Client: A tyrosine juts from a helix in the middle of the site on my target, an acylphosphatase from Streptococcaceae.

The target sequence is: MFKIKVIVSGRVQGVGFRYFVIMIARELDILGRVWNNDDGTVGIYAQSSQREKLDQFISIIRGEKSGKRKLPMFAKVSYVDATPTHFEDFVDFNIKY

My starting minibinder, 81 residues long, is: NLTEEEIAEKTAETIKILIIIIKGLPKANKPQLIDPYKELQKNKKAYKKHPIMAKAIKIVIPIVEKFLRKKGLEKVIKKYQ

Computed backbone of the complex, before any changes:
Amino acid sequence: MFKIKVIVSGRVQGVGFRYFVIMIARELDILGRVWNNDDGTVGIYAQSSQREKLDQFISIIRGEKSGKRKLPMFAKVSYVDATPTHFEDFVDFNIKY
Amino acid sequence: NLTEEEIAEKTAETIKILIIIIKGLPKANKPQLIDPYKELQKNKKAYKKHPIMAKAIKIVIPIVEKFLRKKGLEKVIKKYQ
């Protein structure tokens, strides 16, 4: 399993961004969690047996204009930091409370 | 500036998100009901001038409120509506 921690900066809280992340993760068979940080960023744990799926996931959530998927109307991503990490395996993808 | 095509694509993505919220409601625990309710109320304010989005959110909010009431969470409705 490939495992990453992602921190997303921008206008990403209160605009449906975490639910967008859940939707994309489930479409790509990515397991993990997504949450809001107190500093206004969004955190993500993402795991996949296929590195290519994680690369696609990161590309989509960056919201690049040339990308296949568009972010929700008021979501805007300024910066994405993805790093290898370790966590216990997840069985689904949901919000972390 | 967003094109008409970009607006339509972003609208479609948001409607898919609302469907995900609805599909999750029957099995949701209390945090899983409260969180999307708060998000929907924030989105309702943001989408006030977007007729299709405003209508879609207004349809979903009462559905989530029904599940909140079933769990005894009427105070959450009062707090965020």

How do they meet?

Consultant: That tyrosine is Tyr19, and two binder helices reach it. Helix 1 also meets the target's Met23 and its loop from Arg69 to Met73. Helix 2 runs from the target's Tyr97 past Arg18 and the Gly14 to Gly16 loop to Phe74. Every structure and outcome here is a computed prediction, not a measurement. Each round is compared with the parent, the best design so far.

Client: The first round is T14V. The binder's Thr14, on helix 1, only grazes the target's Pro72 and Met73. Would binding suffer?

Consultant: Yes, it is predicted to suffer, so the parent stays. Val14 has no stable contact with the target. Valine is about threonine's size, so the missing hydroxyl probably matters.

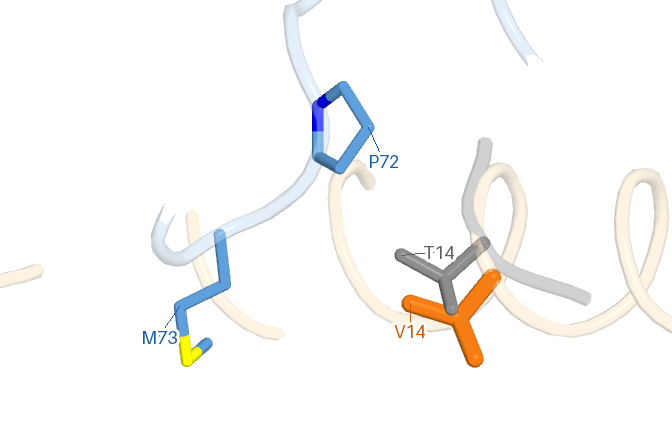
T14V beside target Pro72 and Met73, with the old side chain gray, the new one orange and target residues blue. Dashes in these pictures mark polar contacts in a single prediction; the text follows the consensus of the predictions, so the two can differ.

Client: The binder's Ile7 brushes target Met73, and its Lys42 rests on target Gly14. Does I7K/K42I leave binding intact?

Consultant: Yes, predicted binding is essentially untouched, and neither change is kept. Lys7 and Ile42 make the same contacts as their predecessors, suggesting that neither position is particular about charge.

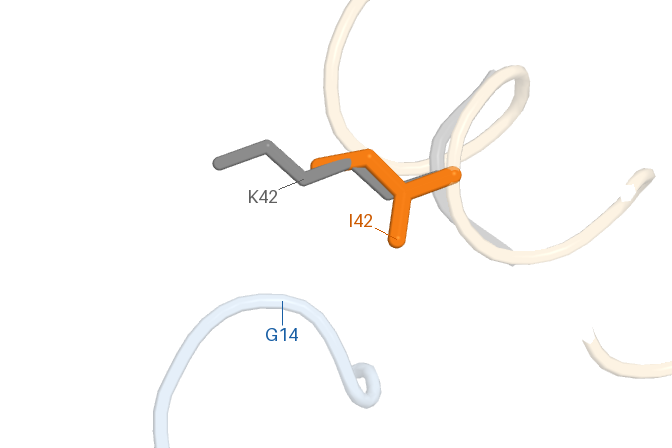
K42I beside target Gly14.

Client: Ile20 on binder helix 1 lies against target Met23. Does I20F leave binding unchanged?

Consultant: No, predicted binding goes up, and this becomes the parent. The binder's new Phe20 touches target Tyr19 and Ile22 as well as Met23. The broader ring probably covers more of this hydrophobic patch.

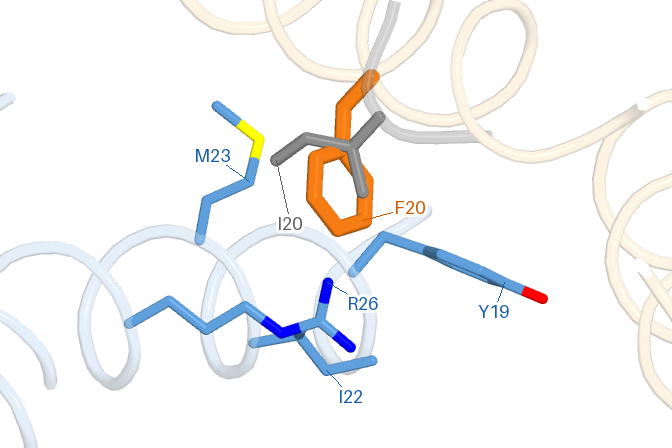
I20F with target Tyr19, Ile22, Met23 and Arg26.

Client: Glu39 on helix 2 hydrogen-bonds to the target backbone from Gly14 to Gly16 and forms a salt bridge with Arg18. His50, in a binder loop, touches target Met73 and Phe74. Is E39H/H50Y tighter or looser than the parent?

Consultant: Looser, by prediction, so it is dropped. His39 bonds to Gly14 and touches Val15 but loses the salt bridge, while Tyr50 keeps the same partners. Either ring might fit poorly; the pair cannot tell us which.

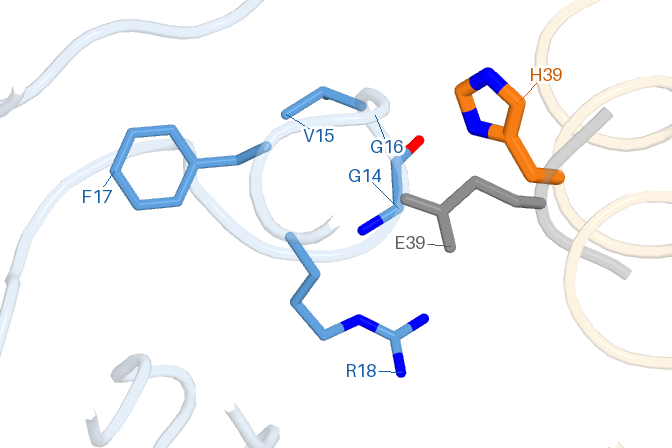
E39H with the target stretch from Gly14 to Arg18.

Client: Ile21 on helix 1 presses against target Tyr19. If I21S were made, would binding suffer?

Consultant: Yes, the predicted loss is large, and the parent stays. Ser21 hardly reaches Tyr19, and the binder's Phe20 loses that ring too. A small polar residue likely leaves the tyrosine without its hydrophobic support.

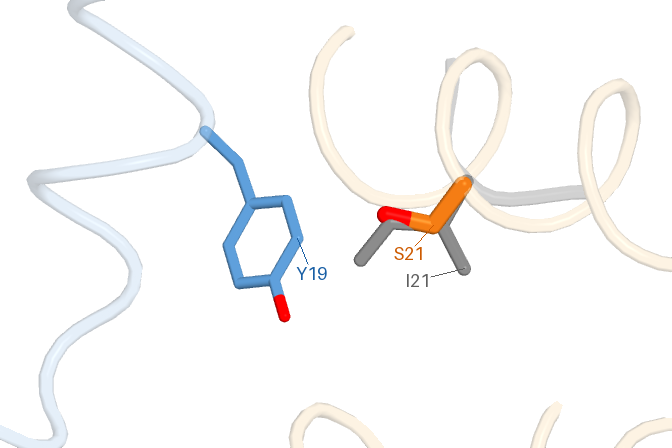
I21S beside target Tyr19.

Client: Gln32 on helix 2 leans on target Tyr97. Does Q32V leave binding intact?

Consultant: No, it impairs predicted binding, so Gln32 stays. Valine still touches Tyr97, and the contacts offer little explanation. Its short, branched side chain may suit this helical position less well.

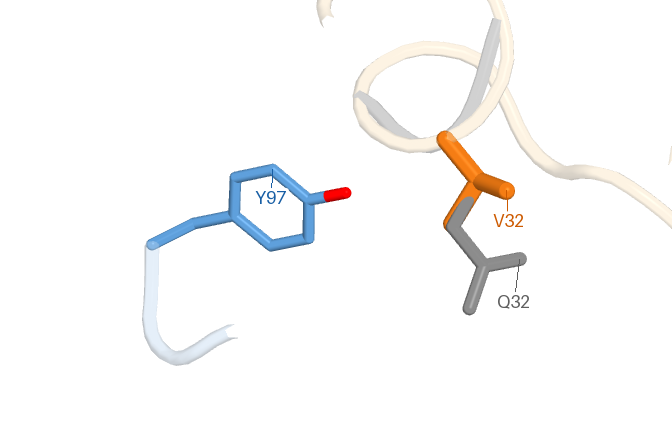
Q32V beside target Tyr97.

Client: Tyr47 on helix 2 sits against target Phe74. Does Y47W leave binding unchanged?

Consultant: Yes, unchanged in the prediction, and it is not adopted. Trp47 only skims Phe74, so close packing between these rings may be dispensable.

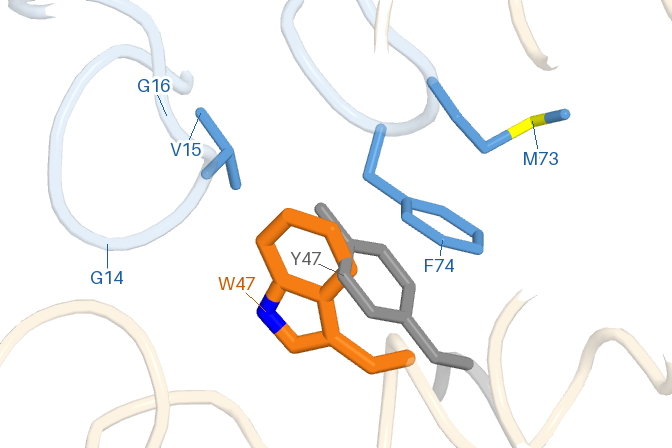
Y47W with target Gly14 to Gly16, Met73 and Phe74.

Client: Lys10 on helix 1 lies along target Met73. Is K10T a tighter or a looser binder?

Consultant: Neither; computed affinity matches the parent, which stays. Thr10 meets Met73 through a hydrogen bond between backbones, suggesting that lysine's length and charge are not essential.

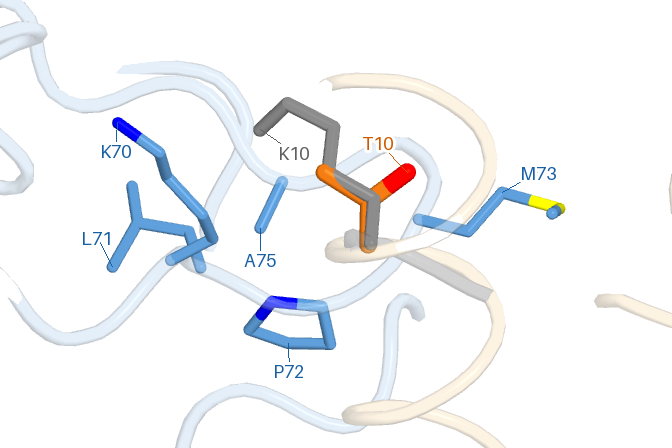
K10T with target Lys70 to Met73.

Client: The binder's Phe20 covers target Tyr19, Ile22 and Met23, and its Tyr47 meets target Phe74. With F20P/Y47F, would binding suffer?

Consultant: Yes, predicted binding falls sharply, and both changes are discarded. Pro20 has no lasting target contact, whereas Phe47 still meets Phe74. Proline is the likelier cause, since it removes the ring and tends to disrupt helices, but it is not tested alone.

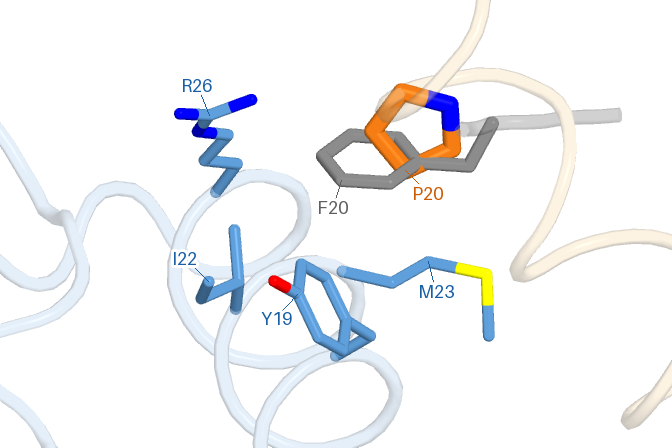
F20P with target Tyr19, Ile22, Met23 and Arg26.

Client: E39Y/A46V alters helix 2, where Glu39 holds the target's Gly14 loop and Arg18, and Ala46 touches target Phe74. Does it leave binding intact?

Consultant: Yes, modelled binding is about the same, and the parent stays. Tyr39 lies across target Gly14, Val15, Gly16 and Tyr19, while Val46 keeps Phe74. Packing may replace the polar bonds, or those bonds may add little.

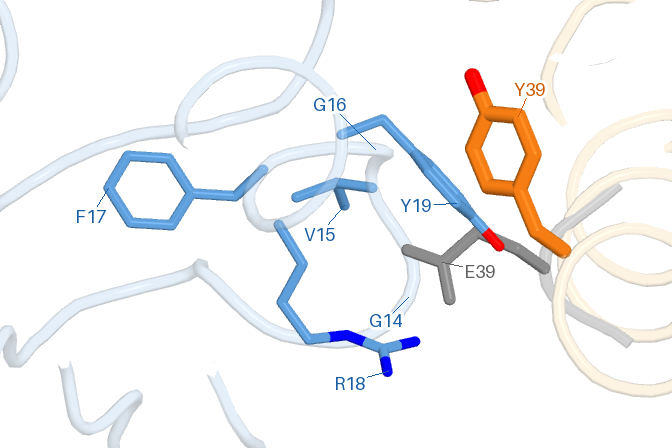
E39Y with the target stretch from Gly14 to Tyr19.

Client: Back to the binder's Gln32, against target Tyr97. Does Q32E leave binding unchanged?

Consultant: Yes, it is expected to stay level, so glutamine remains. Glu32 also rests on Tyr97. Unlike valine, it preserves glutamine's shape, which seems to count for more than charge.

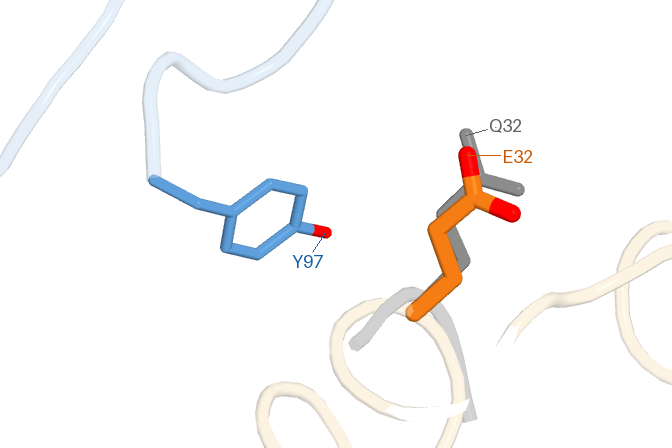
Q32E beside target Tyr97.

Client: E39A removes the binder carboxylate that bonds to the target's Gly14 loop and Arg18. Tighter or looser?

Consultant: Neither; predicted affinity is about that of the parent, which stays. Ala39 merely touches Gly14, and the binder's Asp35 loses its hydrogen bond to target Tyr19. Glutamate's bonds may only just repay the cost of taking its charge out of water. A well-connected residue is not necessarily an important one.

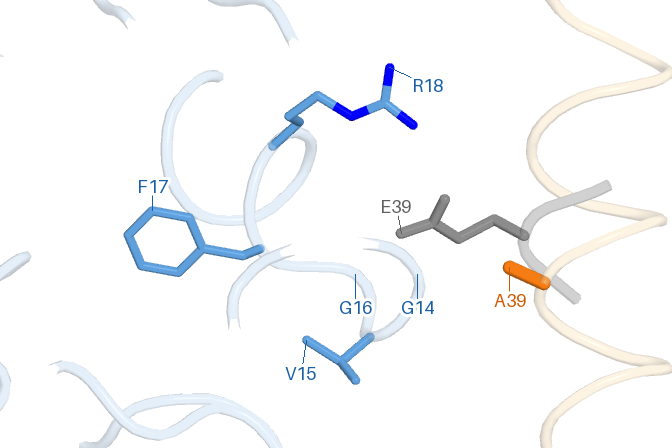
E39A with the target stretch from Gly14 to Arg18.

Client: Glu13 on helix 1 forms a salt bridge with target Arg69 and touches the target's Phe20 and Pro72. If E13Y/E39T replaced both it and the loop-binding Glu39, would binding suffer?

Consultant: Yes, heavily in the prediction, so the pair is dropped. Tyr13 spreads over target Phe20, Met23 and Lys68 to Lys70 without the salt bridge, and Thr39 makes only glancing contacts. Since position 39 tolerates alanine and tyrosine, I suspect E13Y, though threonine could carry its own cost.

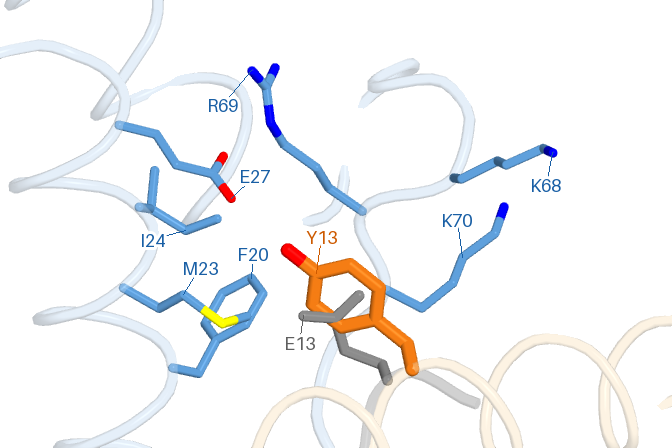
E13Y with target Phe20, Met23 and Lys68 to Lys70.

Client: E13D/N43L shortens that partner of Arg69 and replaces Asn43 on helix 2, which touches target Val15. Does it leave binding intact?

Consultant: No, computed binding is impaired, and the parent stays. Asp13 keeps the salt bridge and bonds to the target's Lys70 backbone, but no longer packs against target Phe20 or Pro72. Leu43 still touches Val15. Position 13 may need reach as well as charge, although leucine could share the blame.

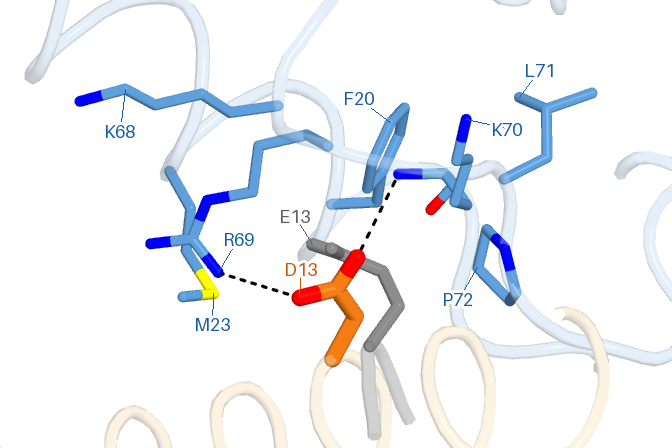
E13D with target Phe20, Arg69, Lys70 and Pro72.

Client: On helix 2, Pro36 touches target Tyr19 and Asn43 touches target Val15. Does P36V/N43M leave binding unchanged?

Consultant: No, predicted binding rises, and this becomes the parent. Val36 rests on Tyr19 and hydrogen-bonds to it through the binder backbone. Met43 covers target Val15 and Gly16, and its backbone bonds to that of Gly14. Removing proline may relax the helix while flexible methionine fits along the loop, but neither can be credited alone.

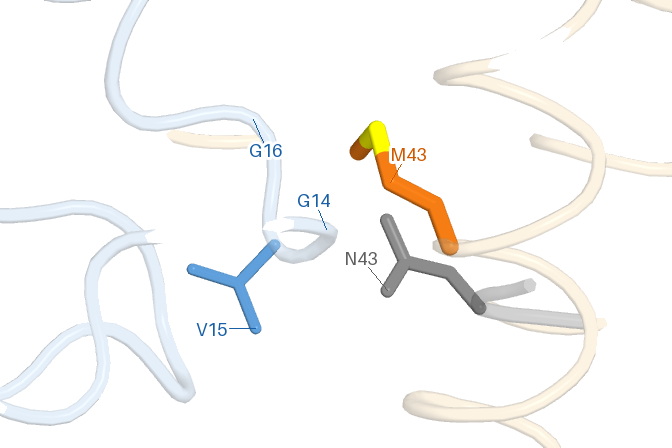
N43M with target Gly14, Val15 and Gly16.

Client: The binder's Thr14 now touches target Pro72 and bonds to the Met73 backbone. Its neighbour Ile17 nestles among target Tyr19, Phe20 and Pro72. Is T14I/I17W tighter or looser?

Consultant: Far looser, as modelled, and it is discarded. Trp17 retains only Tyr19, Ile14 just grazes target Val15, and other helix 1 contacts disappear. Added bulk, perhaps together with the lost hydroxyl, seems to displace the helix.

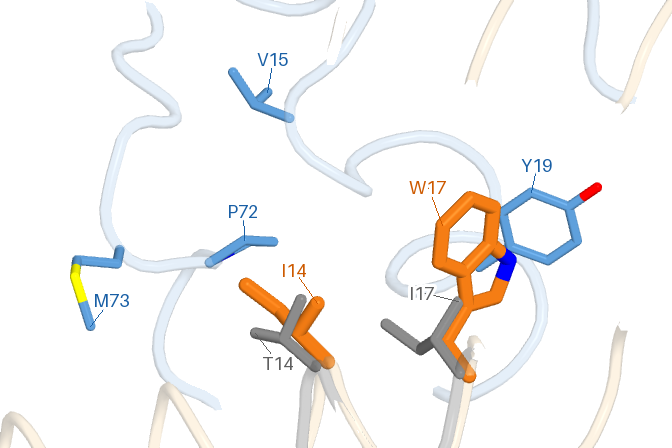
T14I/I17W with target Val15, Tyr19, Pro72 and Met73, the old binder laid onto the new pose.

Client: Glu6 on helix 1 pairs with target Lys65. Asp35 on helix 2 pairs with target Arg18, hydrogen-bonds to Tyr19 and touches Ile95. With E6K/D35Y, would binding suffer?

Consultant: Yes, the predicted loss is large, and the parent stays. The variant cannot be placed reliably on the target, so its contacts are unknown. Removing acids that face positive residues is a plausible cause, with each change's share unresolved.

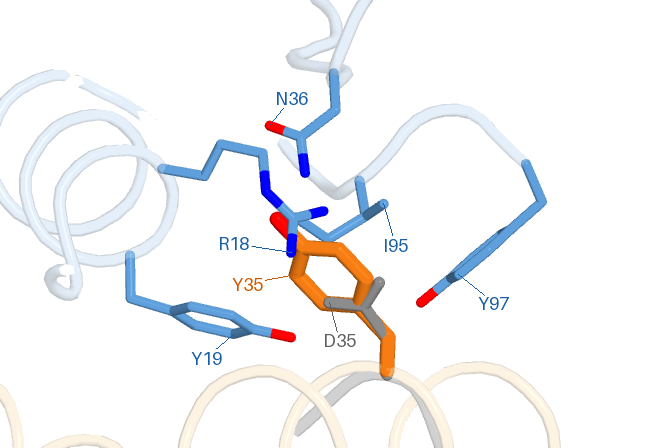
D35Y with target Arg18, Tyr19, Ile95 and Tyr97, the variant laid onto the parent's pose.

Client: The binder's Met43 lies over target Val15 and Gly16, with a backbone bond to Gly14. Does M43Y leave binding intact?

Consultant: No, it severely impairs predicted binding, so methionine stays. Tyr43 touches the same residues but loses the backbone bond, and the binder's Ile17 parts from target Tyr19. The rigid ring may prop the surfaces apart.

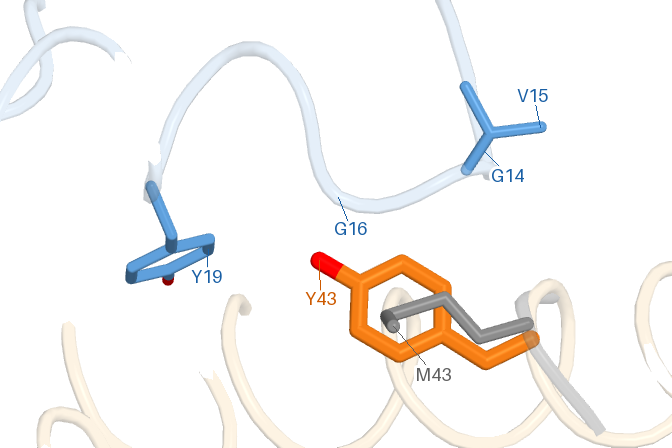
M43Y with target Gly14, Val15, Gly16 and Tyr19.

Client: In this parent, Gln32 still leans on target Tyr97. Does Q32E leave binding unchanged here?

Consultant: Yes, predicted binding holds steady, and the change is not kept. Glu32 retains Tyr97 and adds a hydrogen bond to target Asn94, which may be worth little where water competes for it.

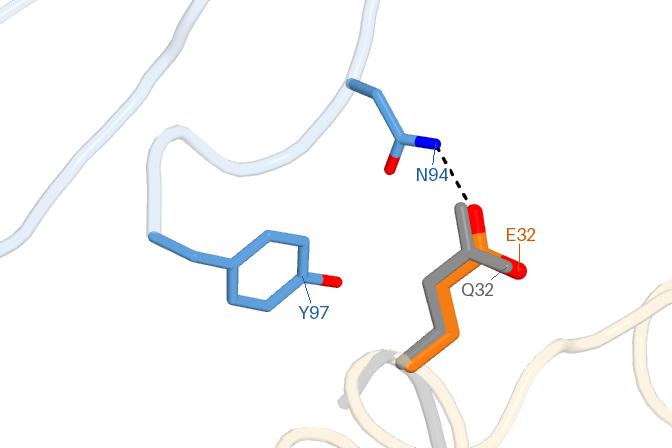
Q32E with target Asn94 and Tyr97.

Client: Which design ranks highest overall?

Consultant: The one carrying I20F/P36V/N43M. It is predicted to bind far better than the start, with a confidently modelled interface.

Its sequence is: NLTEEEIAEKTAETIKILIFIIKGLPKANKPQLIDVYKELQKMKKAYKKHPIMAKAIKIVIPIVEKFLRKKGLEKVIKKYQ

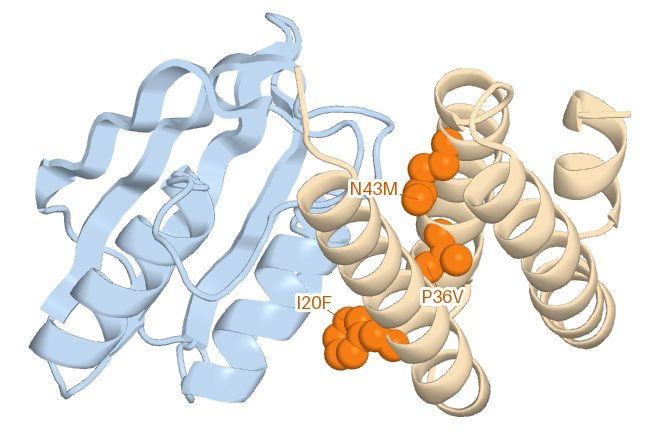
The final complex, with the target pale blue, the binder pale orange and the I20F/P36V/N43M side chains as orange spheres.

Client: What does this target want from a binder?

Consultant: The predictions favor hydrophobic cover for the target helix bearing Tyr19 and Met23. The clearest evidence is for phenylalanine at binder position 20 and isoleucine at 21, each supported by a single change, with Ile17 packed alongside. On helix 2 they favor Val36 against the target tyrosine together with a flexible Met43 along the Gly14 loop.

Around that core, they favor the binder's small, hydroxyl-bearing Thr14 near the target's Met73 backbone, and glutamine or glutamate at position 32 against target Tyr97. They also favor keeping the binder's acidic Glu6, Glu13 and Asp35 opposite target Lys65, Arg69 and Arg18, though that evidence comes only from paired changes. Binder positions 7, 10, 39, 42, 46 and 47 accept at least some replacements with little predicted effect.

The predictions disfavor serine at binder position 21, valine at 14 or 32, and tyrosine at 43. With less certainty, because other changes accompany them, they also argue against proline at 20 and bulky rings at 13 or 17.